An arginine on a strand near the N terminus stands out in this site on a nitroreductase family deazaflavin-dependent oxidoreductase from unclassified Nocardioides. The binder is a nanobody of 114 residues, and both chains are numbered sequentially, without an antibody numbering scheme. All structures and outcomes here are computed, and none has been tested by experiment.

Target sequence: MITSRGAKSGKLRKNPVMRVEKDGVYAAVASKGGAPEHPEWYHNFLADPVVQLQDGPEPALYRARVAEGEERAEWWERAVAQYRPYASYQEKTDREIPVFLLEPVDG

Starting nanobody: QVQLQESGGGLVQAGGSLRLSCAASGSTISNRASGWYRQAPGKQREFVAISGKSQTDYAGSVKGRFTISRDNAKNTVYLQMNSLEPEDTAVYYCNVYRGIDEYWGQGTQVTVSA

The predicted pose of the binder on its target:
């Protein structure tokens, strides 16, 4: 579960996402089921990249950034391995589906 | 409960510098993530910088010009702003996290004139 601040409203928004993780870093895949537009939370993450992520009993703070190049390719393959429909979603749209990486914020 | 007070804002000419301070009371900030955001008139609040225990990150528009720092002895977070541009004009807010809880200051106005 990822909680982010809405870019327009300022209100907290909760978004369930597929669990894609390695070494404490999480990927959030902005697939929106292959829709032509990015999900609303994509814009929220760009406006405020400090998000809450809960994978277990307690949420923690993470910093979101967009993966690019070879890093994106590696995380995309990891995401598809976790949830094969992501490959089909990419085929449905002309946009390259963004992959955010969430890294823990100390504190 | 953490209380935050920003100071150091003001009017500065383009190319100038300012240092903002965010004094915290009610809890220490040495083991907490702290950040700066800004809001220009008619725009949404935007991320500027975050500093954790071992990591620091900046919005792309300010990277290389702004530096977040902290003085744990004074329980204070700073934002050094160099090479200021008119587009940096905004109300600047600091925040501190206690776990996932967010604490915010009142804001301090920064105005950069051409």
């Amino acid at each position: 579960m990822i909680t982010s601040r809405g870019a327009k409203s300022g209100k907290l928004r909760k978004n369930p996402v597929m669990r894609v993780e390695k070494d404490g870093v999480y990927a959030a895949v902005a697939s929106k089921g292959g829709a032509p537009e990015h999900p609303e939370w994509y814009h929220n993450f760009l406006a405020d990249p400090v998000v809450q992520l809960q994978d277990g009993p307690e949420p923690a703070l993470y910093r979101a950034r967009v993966a690019e190049g070879e890093e994106r390719a590696e995380w995309w393959e990891r995401a598809v391995a976790q949830y094969r429909p992501y490959a089909s979603y990419q085929e449905k749209t002309d946009r390259e589906i963004p992959v955010f990486l969430l890294e823990p914020v100390d504190g | 409960q953490v209380q935050l007070q920003e100071s150091g804002g003001g009017l500065v000419q383009a190319g100038g510098s300012l240092r903002l301070s965010c004094a915290a009371s009610g809890s220490t900030i040495s083991n907490r993530a702290s950040g700066w955001y800004r809001q220009a008139p008619g725009k949404q609040r935007e991320f500027v910088a975050i500093s954790g225990k071992s990591q620091t990150d900046y919005a792309g528009s300010v990277k290389g010009r702004f530096t977040i720092s902290r003085d744990n002895a004074k329980n204070t977070v700073y934002l050094q702003m160099n090479s200021l541009e008119p587009e940096d004009t905004a109300v600047y807010y600091c925040n501190v996290y206690r776990g996932i809880d967010e604490y915010w200051g009142q804001g301090t106005q920064v105005t950069v004139s051409a």

At the outset, the binder's CDR3 pairs E102 with that arginine, target R5. CDR2 meets target R63, V105 and D106, while framework residues Y37 and F47 cover target D48, P49 and V50. Each mutant makes one substitution in the incumbent, the best design so far.

## Mutant 1: position 102

As far as binding goes, E to R at position 102 in CDR3 is predicted to be beneficial. The glutamate's salt bridge to target R5 gives way to a salt bridge with target D48 and a hydrogen bond to the target's V50 backbone. These appear to outweigh placing a positive charge near R5. The mutant becomes the incumbent.

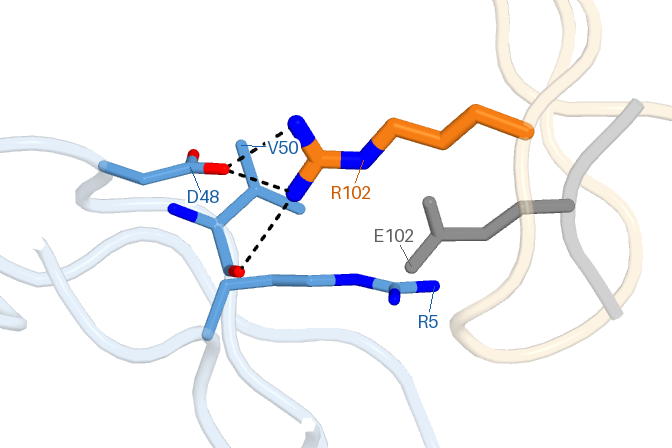
E to R at position 102 beside target R5, D48 and V50, with the old side chain gray, the new one orange and target residues blue. Dashes in these pictures mark polar contacts in a single prediction; a bond that most other predictions lack is treated as absent in the text.

## Mutant 2: position 52

G to F at position 52 in CDR2 may render the binder far less potent than the incumbent. Glycine only grazes target V105, D106 and G107, and the mutant yields no reliable pose. The ring may not fit, but there are no new contacts to confirm this.

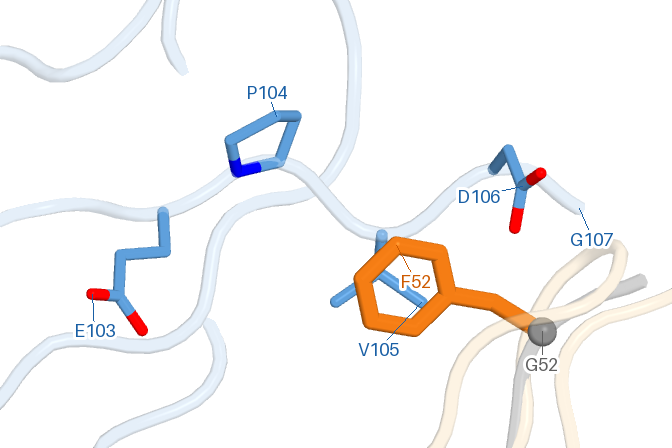
G to F at position 52, laid onto the incumbent's pose, with target residues E103 through G107.

## Mutant 3: position 101

The computed verdict on D to E at position 101 in CDR3 is reduced binding. Aspartate forms a salt bridge with target R5, whereas the longer glutamate finds no stable partner. Binder F47 also loses its packing on target V50 and R63, so the cost may extend beyond the salt bridge.

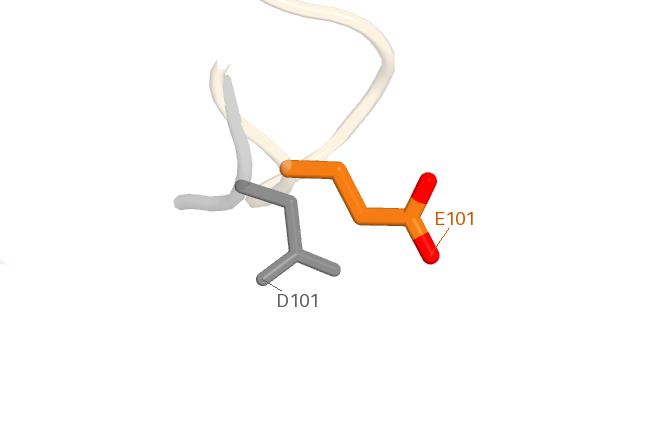
D to E at position 101, with the old binder laid onto the new pose and no target residue near enough to draw.

## Mutant 4: position 50

For predicted binding, I to M at position 50 in CDR2 is detrimental. Isoleucine rests against target V50 and V105; methionine keeps V105 but trades V50 for R63. The compact, branched side chain probably suits the two valines better.

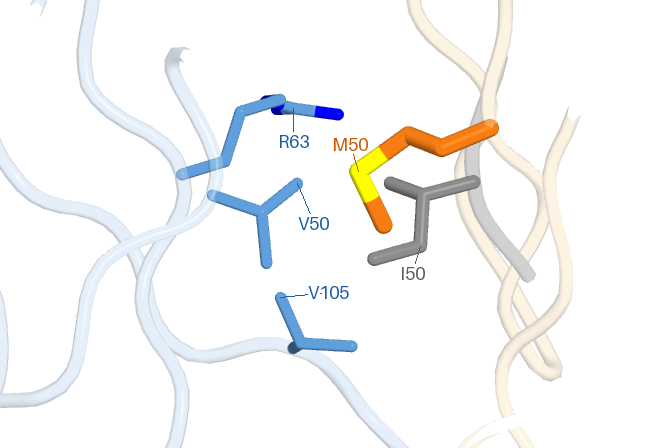
I to M at position 50, with target V50, R63 and V105.

## Mutant 5: position 102

R to G at position 102 is expected to weaken binding. Glycine gives up the bonds to target D48 and V50, and binder D101 loses its salt bridge to target R5. Removing the like charge near R5 apparently does not compensate.

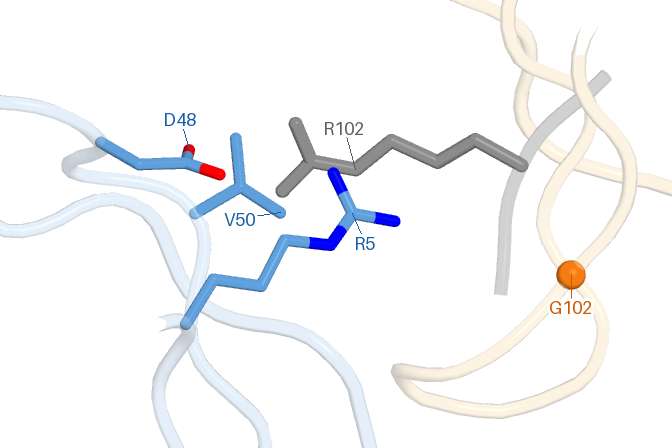
R to G at position 102, with target R5, D48 and V50.

## Mutant 6: position 100

The modelled verdict on I to H at position 100 in CDR3 is poorer binding. Both residues touch target L12 and Q52 and hydrogen-bond to R5 through the backbone. Histidine adds packing on target T3 and R5 but leaves V51, suggesting that this partly hydrophobic patch prefers an aliphatic side chain.

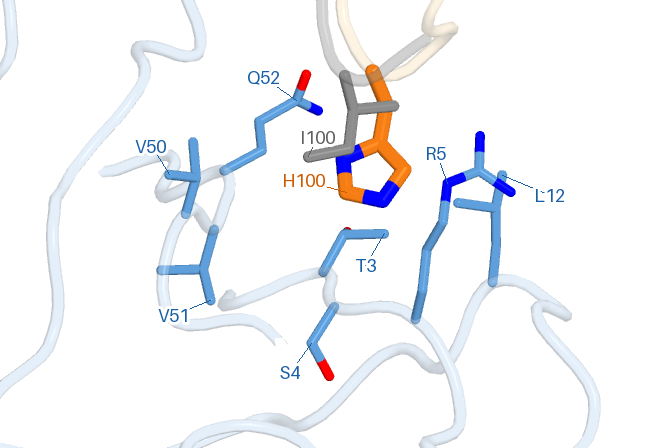
I to H at position 100, with target T3, R5, L12, V51 and Q52.

## Mutant 7: position 55

Where binding is concerned, Q to M at position 55 in CDR2 is a predicted gain. Glutamine merely brushes target P104, V105 and D106, while the less polar methionine lies against R63 and V105. Binder K53 and S54 also gain hydrogen bonds to the target backbone, so the loop may sit more snugly. This mutant is the new incumbent.

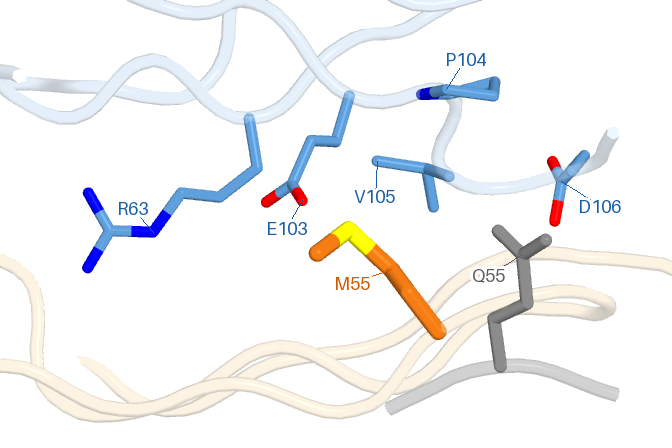
Q to M at position 55, with target R63 and E103 through D106.

## Mutant 8: position 54

S to L at position 54 in CDR2 may leave the binder about as potent as the incumbent. Serine's hydrogen bonds to the backbone of target P104, V105 and G107 are replaced by packing along P104 to D106, and the main-chain bond to V105 survives. The exchange looks even, and serine stays.

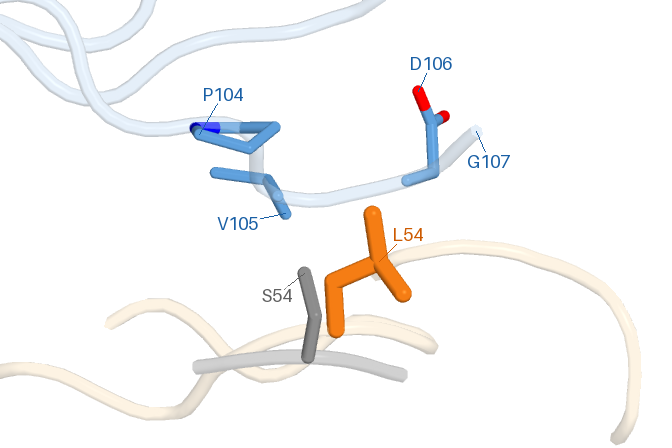
S to L at position 54, with target P104 through G107.

## Mutant 9: position 52

The computed verdict on G to A at position 52 is weaker binding. Alanine, like glycine, scarcely reaches target V105 and D106, but binder K53 and S54 lose their main-chain bonds to V105. Even a methyl group seems to disturb the loop, perhaps because it needs glycine's conformational freedom.

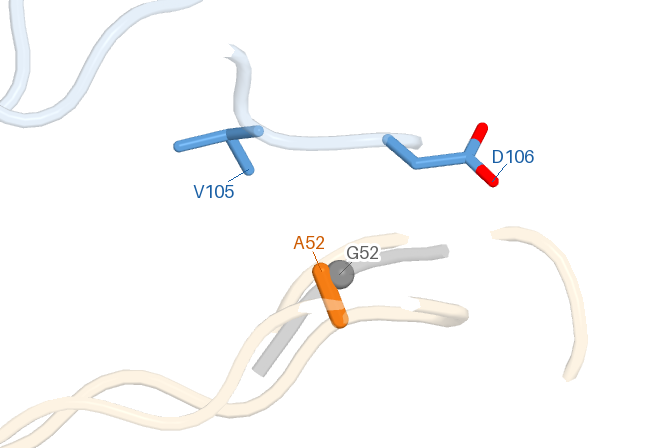
G to A at position 52, with target V105 and D106.

## Mutant 10: position 53

As far as binding goes, K to R at position 53 in CDR2 is predicted to be roughly neutral. Arginine preserves the contacts with target V105 and D106 and adds a hydrogen bond to the D106 backbone. Elsewhere, binder D101 loses its salt bridge to target R5. Lysine is retained.

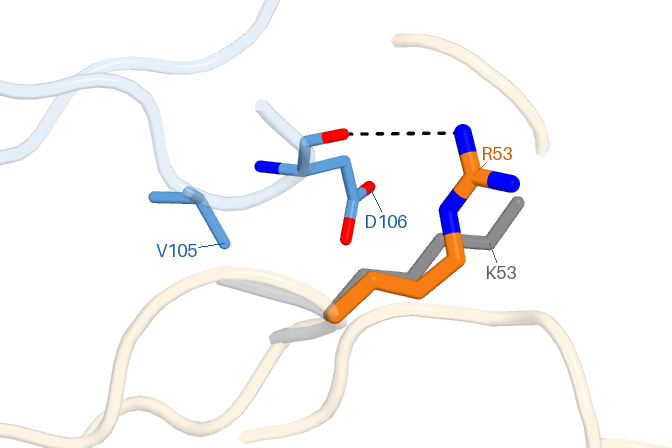
K to R at position 53, with target V105 and D106.

## Mutant 11: position 52

G to H at position 52 is expected to make the binder much less potent. Histidine presses against target V105 and D106, which glycine hardly meets, but binder K53 loses its hold on both. Bulk here probably displaces the neighboring residue.

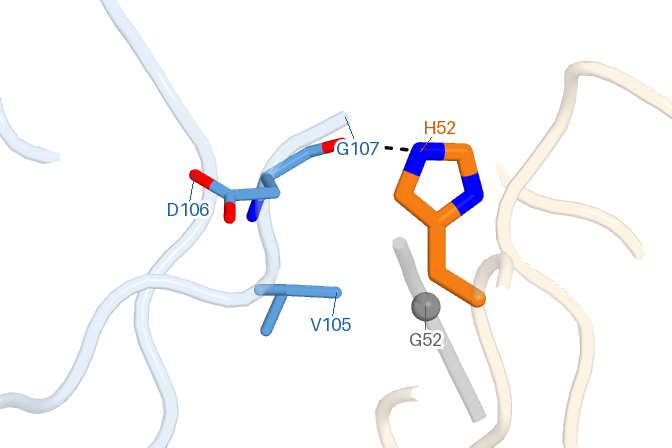
G to H at position 52, with target V105, D106 and G107.

## Mutant 12: position 101

The modelled verdict on D to E at position 101, now alongside binder M55, is essentially unchanged binding. The salt bridge to target R5 again disappears, and binder I100 shifts from target L12 and V51 toward P59, A60 and L61. The contacts do not explain why the earlier penalty is absent. Aspartate stays.

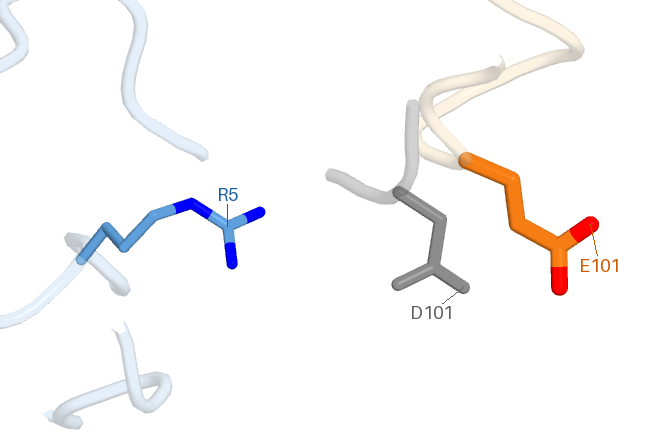
D to E at position 101, with target R5.

## Mutant 13: position 54

For predicted binding, S to A at position 54 is about neutral. Alanine lacks the hydroxyl but keeps the main-chain bond to target V105 and the packing on D106. Together with the leucine result, this suggests that the backbone matters more than the side chain here. The incumbent stands.

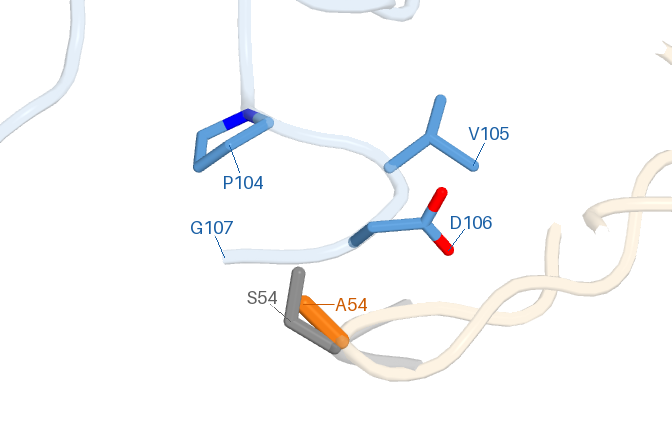
S to A at position 54, with target P104 through G107.

## Mutant 14: position 57

D to Y at position 57 in CDR2 may render the binder more potent than the incumbent. Aspartate forms a salt bridge with target R63 but sits near the like charge of E103. Tyrosine spreads across target R63, E103, P104 and V105 and hydrogen-bonds to the P104 backbone. Broader packing and relief of repulsion probably outweigh the loss of the salt bridge and of the bonds from binder K53 and S54 to target V105. The mutant takes over as incumbent.

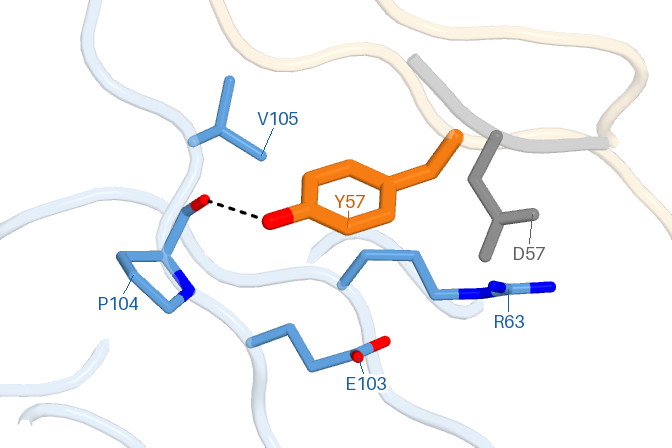
D to Y at position 57, with target R63, E103, P104 and V105.

## Mutant 15: position 33

The computed verdict on A to L at position 33 in CDR1 is greatly reduced binding. Alanine lightly touches target L61, V105 and G107. Leucine packs against V105, but binder I50 loses that same partner, and binder Y57 loses its E103 contact and P104 hydrogen bond. The larger side chain seems to crowd out better contacts.

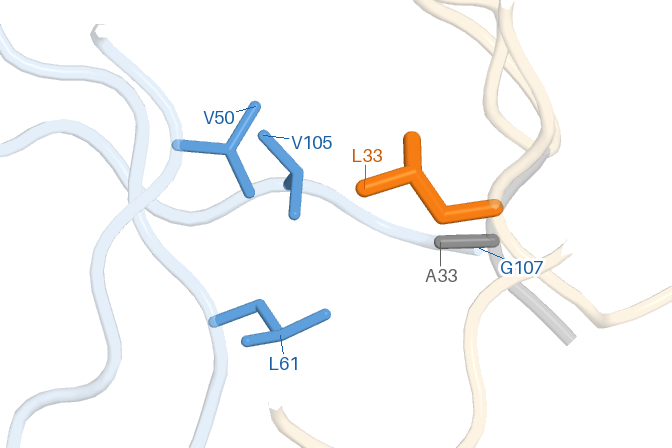
A to L at position 33, with target V50, L61, V105 and G107.

## Mutant 16: position 53

With binder Y57 in place, K to R at position 53 is predicted to make little difference to binding. Arginine keeps lysine's contacts with target D106 and adds a hydrogen bond to its backbone. Much of the grip runs through the binder's main chain, which may explain why either residue serves. Lysine stays.

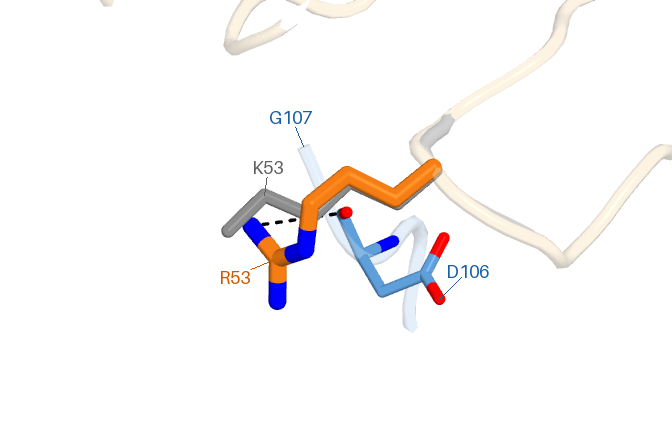
K to R at position 53, with target D106 and G107.

## The resulting design

The best design is mutant 14, which combines E to R at position 102, Q to M at position 55 and D to Y at position 57. It is predicted to bind far better than the starting nanobody, although its modelled interface is only moderately confident.

Final nanobody: QVQLQESGGGLVQAGGSLRLSCAASGSTISNRASGWYRQAPGKQREFVAISGKSMTYYAGSVKGRFTISRDNAKNTVYLQMNSLEPEDTAVYYCNVYRGIDRYWGQGTQVTVSA

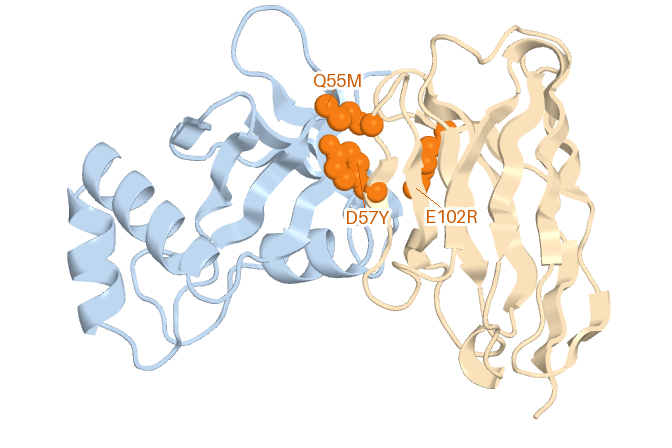
The final complex, with the target pale blue, the binder pale orange and the side chains that differ from the start as orange spheres.

## What the target wants

In CDR3, the predictions favor arginine at position 102 to pair with target D48, and isoleucine at 100 against target L12, V51 and Q52. Aspartate at 101 pairs with target R5, and glutamate offers no gain there.

In CDR2, they favor isoleucine at 50 against target V50 and V105, tyrosine at 57 across target R63 and E103 to V105, and methionine at 55, which ends up against target D106. Positions 53 and 54 also hold D106 and tolerate the alternatives tried. Binder Y37, F47, Y58 and Y97 contribute contacts but remain untested.

Above all, the predictions argue against added bulk at positions 52 and 33. Glycine and alanine there make little contact themselves, but appear to leave their neighbors room to reach the target's C-terminal loop.